# Editing a minibinder against a GrpB family protein

The target is a GrpB family protein from Mammaliicoccus.

Target sequence: MEVRLSDFDKDWRNMYLEECKIIKSILEDEVISFEHFGSTSIEGMKAKPVIDMMVIVKNIEKIDLFNDEFLSKGYDLAGEWGIKGRRLIRKGGINRTHHIHIYEQSNPER

Starting minibinder: QRFSKKLIKSMAPLYVEDIEQPYKGDPEIERIGREFKKKVKENPEKLQELKYEFYEKVEKHLNQ

This is the structural model for those sequences.
């Protein structure tokens, strides 16, 4: 496999925005906001094309109620991944496309 | 918008897993990944610079 860095990719911003729509359709009123971060949020920066995004929600424990719906849409559920109060979900399998970090608004670990 | 050091440090293992998953068992990729995680733990503010270095080393290894 060849590891490649993109100089600039407007597709990364679009991938982020499309993912926001999907996550909003699942979590609905639990979502407070979305944030695109990491190297793919910076215009012109070279990076492997994995979208890092943050989803701020009202009640993190309620997010667990949506696990089956996330699984049915192809997400991998990685739990807290070492940060208390985070839910980390991922998309793409062996060809990872998104890391989605879900936090309650008040969580100081974000 | 500053992110916590704990969040930043957690991202290095995620990036390593993304690369190691298709090359499971490659000891050089595992070594490069360990080095990257250590460097980010020591200097989390350099995450993006160290990420480029990590990807470059992996690419160089795979193109041998």
């Amino acid at each position: 496999m060849e590891v490649r860095l993109s100089d600039f990719d407007k597709d990364w911003r679009n991938m982020y925005l499309e993912e926001c729509k999907i996550i909003k359709s699942i979590l609905e009123d639990e979502v407070i906001s979305f944030e695109h971060f990491g190297s793919t949020s910076i215009e012109g920066m070279k990076a492997k094309p994995v979208i890092d995004m943050m989803v701020i929600v009202k009640n993190i424990e309620k997010i667990d109620l949506f696990n089956d719906e996330f699984l049915s849409k192809g997400y991998d559920l990685a739990g807290e991944w070492g940060i208390k109060g985070r839910r980390l979900i991922r998309k793409g399998g062996i060809n990872r496309t998104h890391h989605i970090h879900i936090y309650e608004q008040s969580n100081p670990e974000r | 918008q500053r992110f916590s050091k704990k969040l930043i440090k957690s991202m290095a293992p995620l990036y390593v897993e993304d690369i190691e998953q298709p090359y499971k068992g490659d000891p050089e990729i595992e070594r490069i990944g360990r080095e990257f995680k250590k460097k980010v733990k020591e200097n989390p503010e350099k995450l993006q610079e160290l990420k480029y270095e990590f990807y470059e080393k992996v690419e160089k290894h795979l193109n041998q």

Every structure and every effect on binding described here comes from computation rather than experiment.

## 1. D18E

Under the D18E variant, interaction with the target is predicted to be disfavoured. In the binder's first helix, D18 forms a salt bridge with target R96 and a hydrogen bond with target H99. Glutamate still touches R96 but loses those polar bonds, pairing with target K48 instead. The charge is the same, so side-chain length probably matters. The starting design remains the parent.

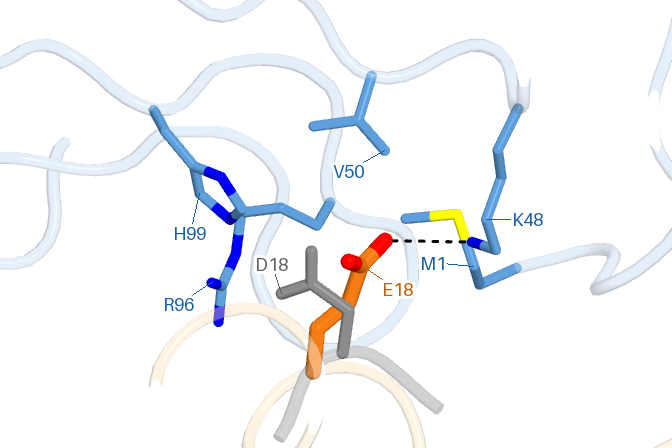
D18E, with the old side chain in grey, the new one in orange, and target residues including K48, R96 and H99 in blue. Each close-up shows one of several predicted models, with close polar atoms joined by dashes; the description keeps to bonds found in a majority of the models.

## 2. K9L

After K9L, the binder is expected to match the parent in affinity. Neither lysine nor leucine makes a lasting target contact from this spot in helix 1, which may explain the indifference. The edit is not kept.

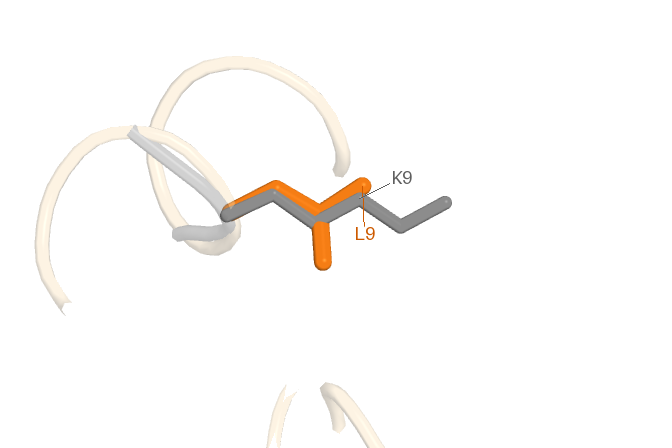
K9L, with no target residue near enough to draw.

## 3. Q48L

When Q48L is introduced into the parent, predicted binding is essentially unchanged. In helix 3, glutamine rests against target S39 and M45, while leucine rests against G38 and S39. This patch of target loops seems to accept either, and Q48 stays.

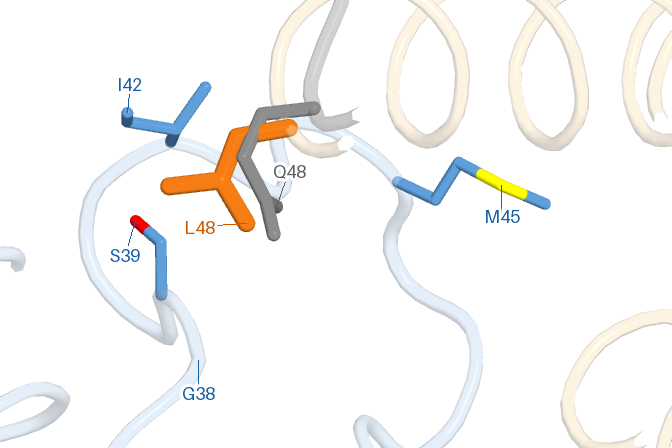
Q48L beside target G38, S39, I42 and M45.

## 4. L14H

With L14H, the modelled interaction is strongly disfavoured. L14, in helix 1, nestles against the target's hydrophobic W81 and L88. The histidine variant cannot be placed reliably on the target, plausibly because a polar ring suits that greasy surface poorly. Leucine is retained.

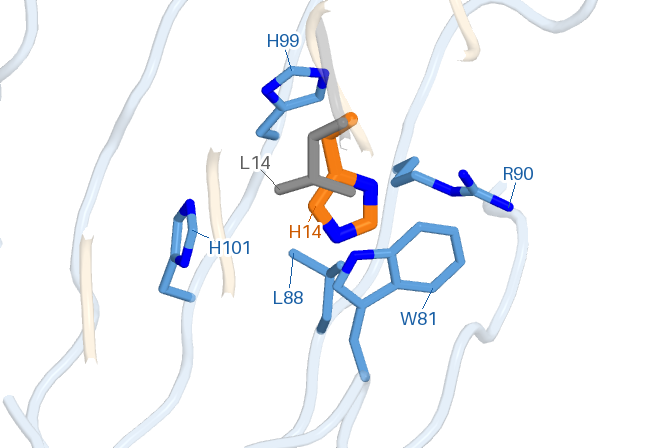
L14H laid onto the parent's pose, near target W81, L88 and H99.

## 5. L62M

After L62M, computed affinity is on a par with the parent's. L62, in helix 3, only grazes target V3, and methionine finds no steady partner. The position appears peripheral, and the edit is set aside.

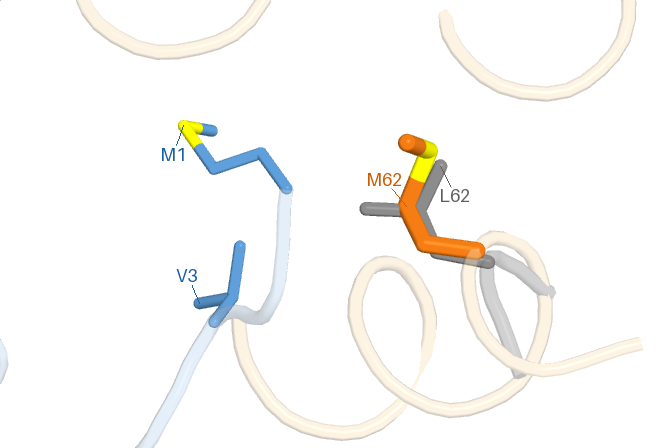
L62M near target M1 and V3.

## 6. P22Q

When P22Q is introduced, predicted binding improves. At the end of helix 1, proline lies against target M1 and I94. Glutamine instead hydrogen-bonds to target N95 and the backbone of I94. Further along the helix, binder L7, P13 and L14 pick up contacts with target H101, W81 and H99, respectively, although binder K6 loses its salt bridge to target E109.

The gain may come from an amide that can bond to the target loop, from better seating of the helix, or both. This variant becomes the parent.

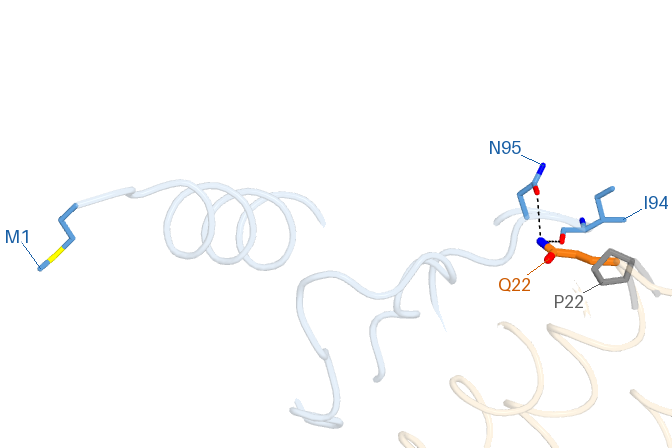
P22Q with target M1, I94 and N95.

## 7. Y55M

Under Y55M, interaction is predicted to be heavily disfavoured. In the parent, this helix 3 tyrosine lies against target M45 and A47. Methionine touches target I42 instead, and the binder shifts. The broad, rigid ring may brace the helix in a way a flexible chain cannot. Y55 stays.

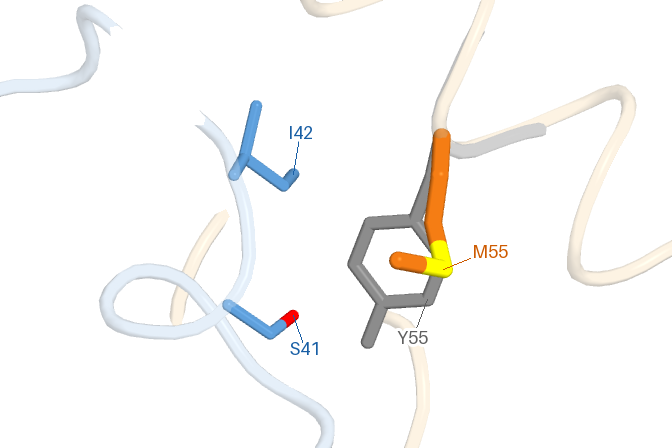
Y55M near target S41 and I42, with the parent laid onto the new pose.

## 8. N63Y

After N63Y, the binder shows a large loss in computed affinity. N63, near the end of helix 3, hydrogen-bonds to target K46. Tyrosine holds no steady contact, and the binder shifts, shedding helix 1 contacts too. A small polar side chain may help position this end. The edit is dropped.

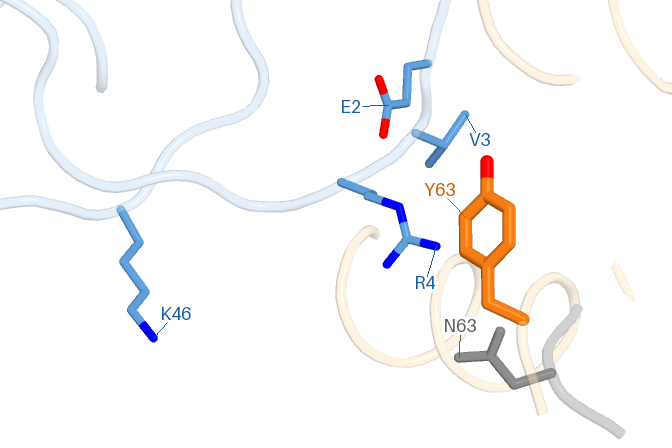
N63Y with target E2, V3, R4 and K46.

## 9. F3R

When F3R enters the parent, predicted binding is greatly weakened. F3, in the binder's opening loop, sits against target E35, F37 and M54. With arginine, the binder adopts a different pose in which the new side chain merely brushes target E104 and Q105. A charged group is probably a poor substitute for a ring on that largely hydrophobic patch. F3 is kept.

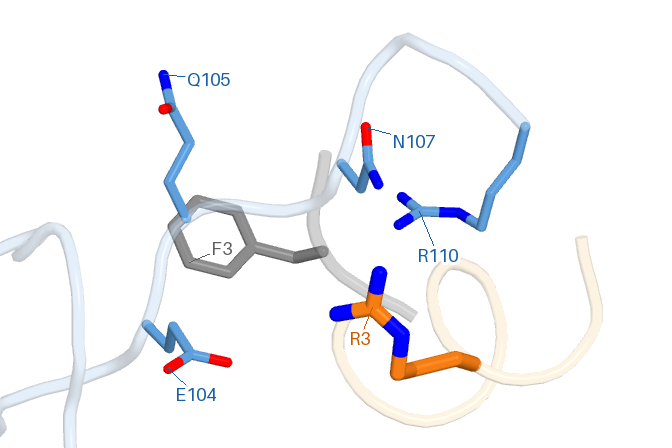
F3R near target E104 and Q105, with the parent laid onto the new pose.

## 10. M11F

Under M11F, the computed interaction is strongly disfavoured. M11 reaches from helix 1 to target F37 and D52, whereas the variant has no dependable placement. Phenylalanine is also hydrophobic, so its bulk or rigidity is the likelier problem. The parent is unchanged.

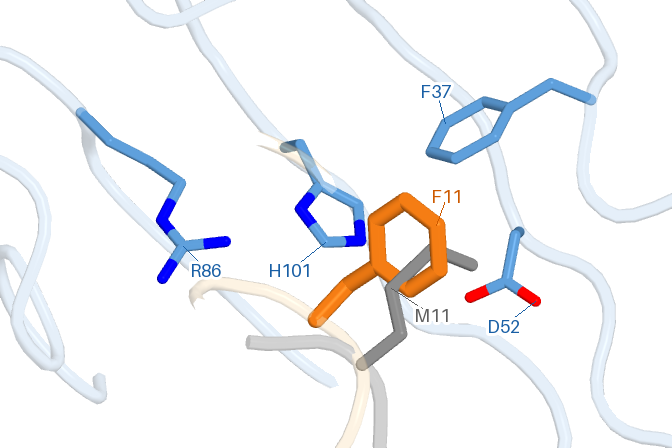
M11F laid onto the parent's pose, among target F37, D52, R86 and H101.

## 11. P13M

After P13M, the binder is expected to gain affinity over the parent. Both side chains touch target W81 from helix 1. Some contacts elsewhere disappear, including the bond from binder Q22 to the backbone of target I94, so contacts alone do not explain the gain.

Methionine may cover the tryptophan ring better, and replacing proline restores a backbone NH that could steady the helix. P13M joins P22Q in the parent.

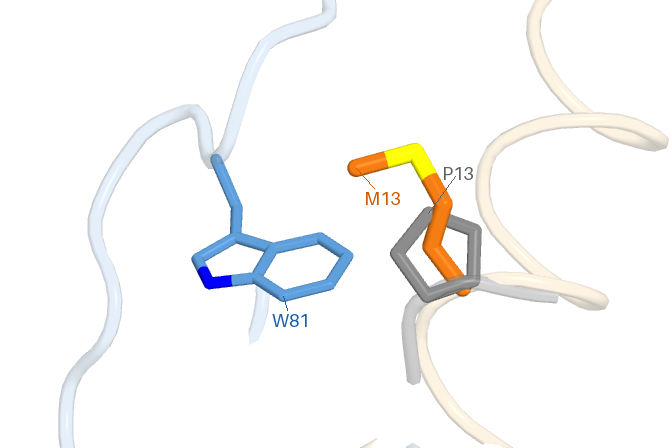
P13M beside target W81.

## 12. K9I

When K9I is introduced, modelled binding stays about the same. Like leucine earlier, isoleucine finds no lasting partner on the target, which again suggests that position 9 lies outside the interface. The edit is not carried forward.

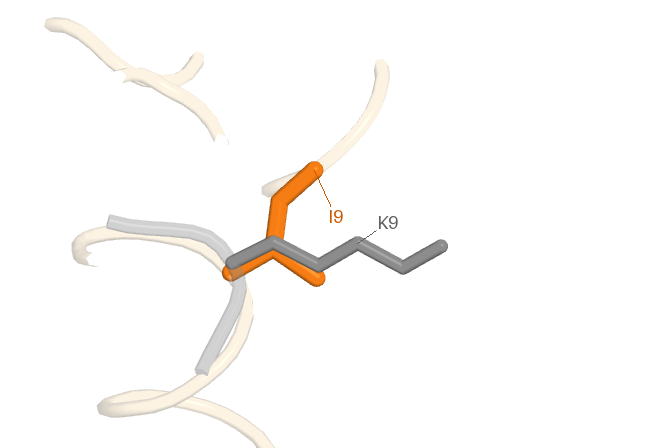
K9I, with no target residue close enough to show.

## 13. Y15R

With Y15R, interaction is predicted to be disfavoured. Y15, in helix 1, lies against target D52 and H99 and hydrogen-bonds to D52. Arginine could in principle pair with that aspartate, but it settles against target T40 and V50 instead. Opposite charge apparently cannot replace the tyrosine's fit, and Y15 stays.

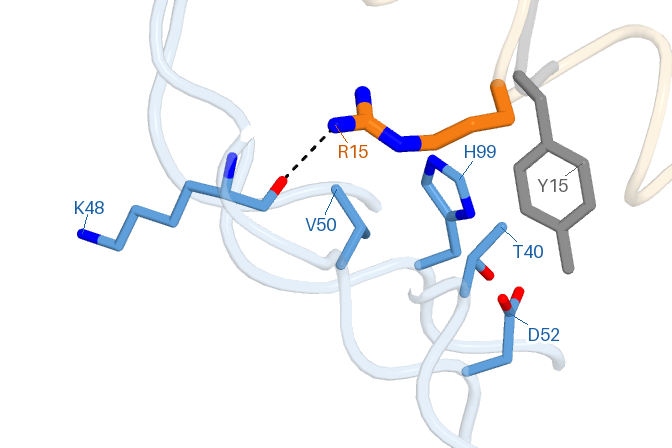
Y15R among target T40, V50, D52 and H99.

## 14. M11G

After M11G, predicted affinity falls far below the parent's. Glycine removes the side chain that touches target F37 and tends to destabilise helices, and no reliable binding pose emerges. Together with M11F, this suggests that the site needs filling, but by something adaptable in shape. Methionine remains.

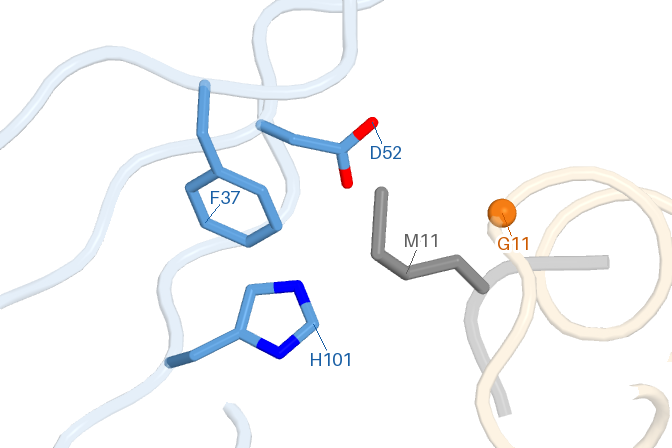
M11G laid onto the parent's pose, near target F37, D52 and H101.

## 15. E59L

When E59L is made in the parent, computed binding is essentially unchanged. E59, in helix 3, only skims target K46. Leucine makes contact with target M45, while binder Q48 loses its packing against target S39. These changes may offset each other, and the edit is left out.

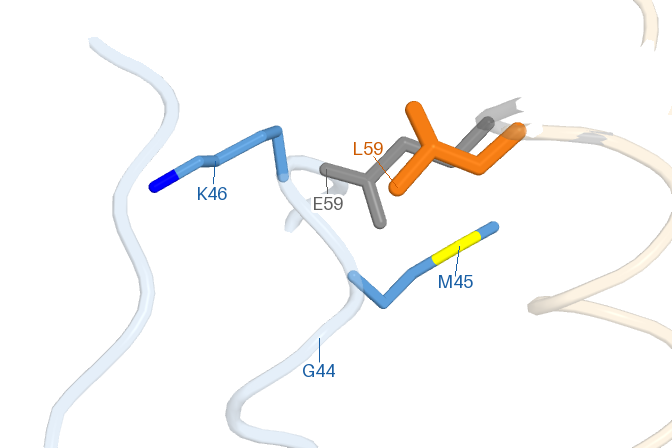
E59L beside target G44, M45 and K46.

## 16. E17A

Under E17A, the predicted interaction is largely unaffected. Alanine gives up the salt bridge from helix 1 to target R90 and scarcely reaches target W81. Either that bridge contributes little, or a new one between binder R2 and target E35 compensates. The parent keeps E17.

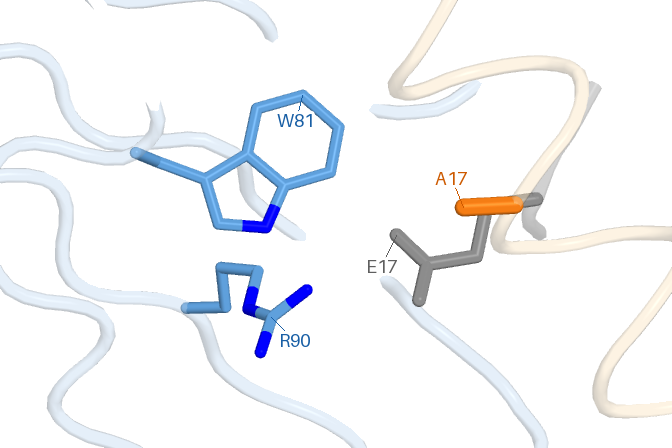
E17A with target W81 and R90.

## 17. Y15I

After Y15I, the binder is expected to lose affinity relative to the parent. Isoleucine cannot hydrogen-bond to target D52 and only grazes H99. Binder K51 also loses its salt bridge to D52. Since both arginine and isoleucine fall short, the site seems to prefer tyrosine's combination of a flat ring and a hydroxyl. The edit is dropped.

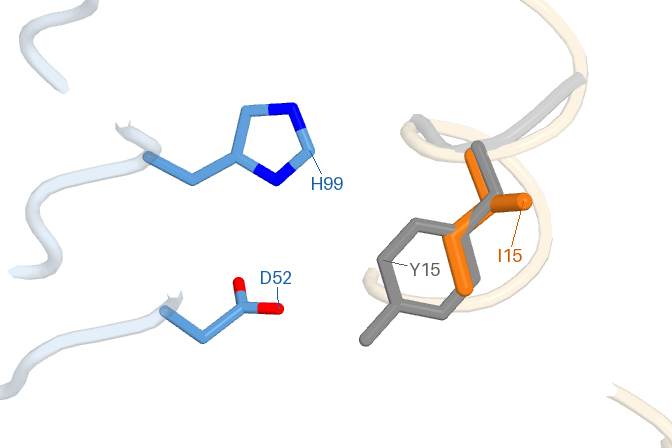
Y15I beside target D52 and H99.

## What this target wants from a binder

The best design is P22Q/P13M, which has a confidently modelled interface and is predicted to bind far better than the starting design.

Final sequence: QRFSKKLIKSMAMLYVEDIEQQYKGDPEIERIGREFKKKVKENPEKLQELKYEFYEKVEKHLNQ

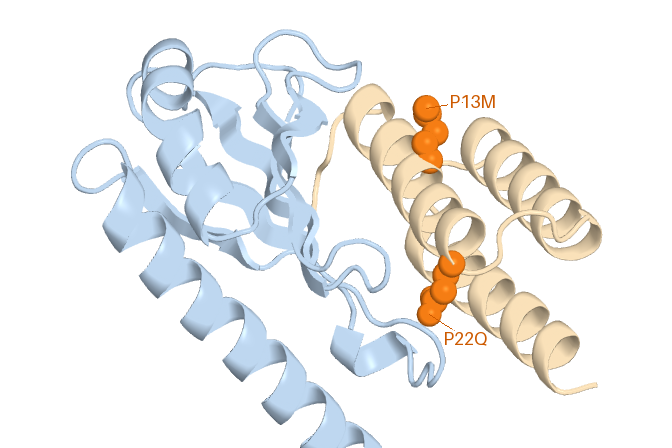
The final complex, with the target in pale blue, the binder in pale orange and the P22Q/P13M side chains as orange spheres.

The predictions favour a hydrophobic core built from the binder's opening loop and first helix: aromatic F3 and flexible M11 against target F37, L14 against target W81 and L88, and methionine over proline at position 13, also on W81.

Around that core, they favour polar side chains of suitable reach: Y15 for target D52, the short D18 for target R96 and H99, and Q22 for target N95. In helix 3, they prefer aromatic Y55 against target M45. Asparagine also does much better than tyrosine at position 63, although it has no steady contact in the final model.

Binder positions 9, 17, 48, 59 and 62 tolerate the substitutions tried, but nonpolar replacements there bring no predicted gain. The changes to avoid, by these predictions, are putting charged or polar groups into the core, swapping M11 for a rigid ring or glycine, lengthening D18, enlarging N63, and giving up the tyrosines at 15 and 55.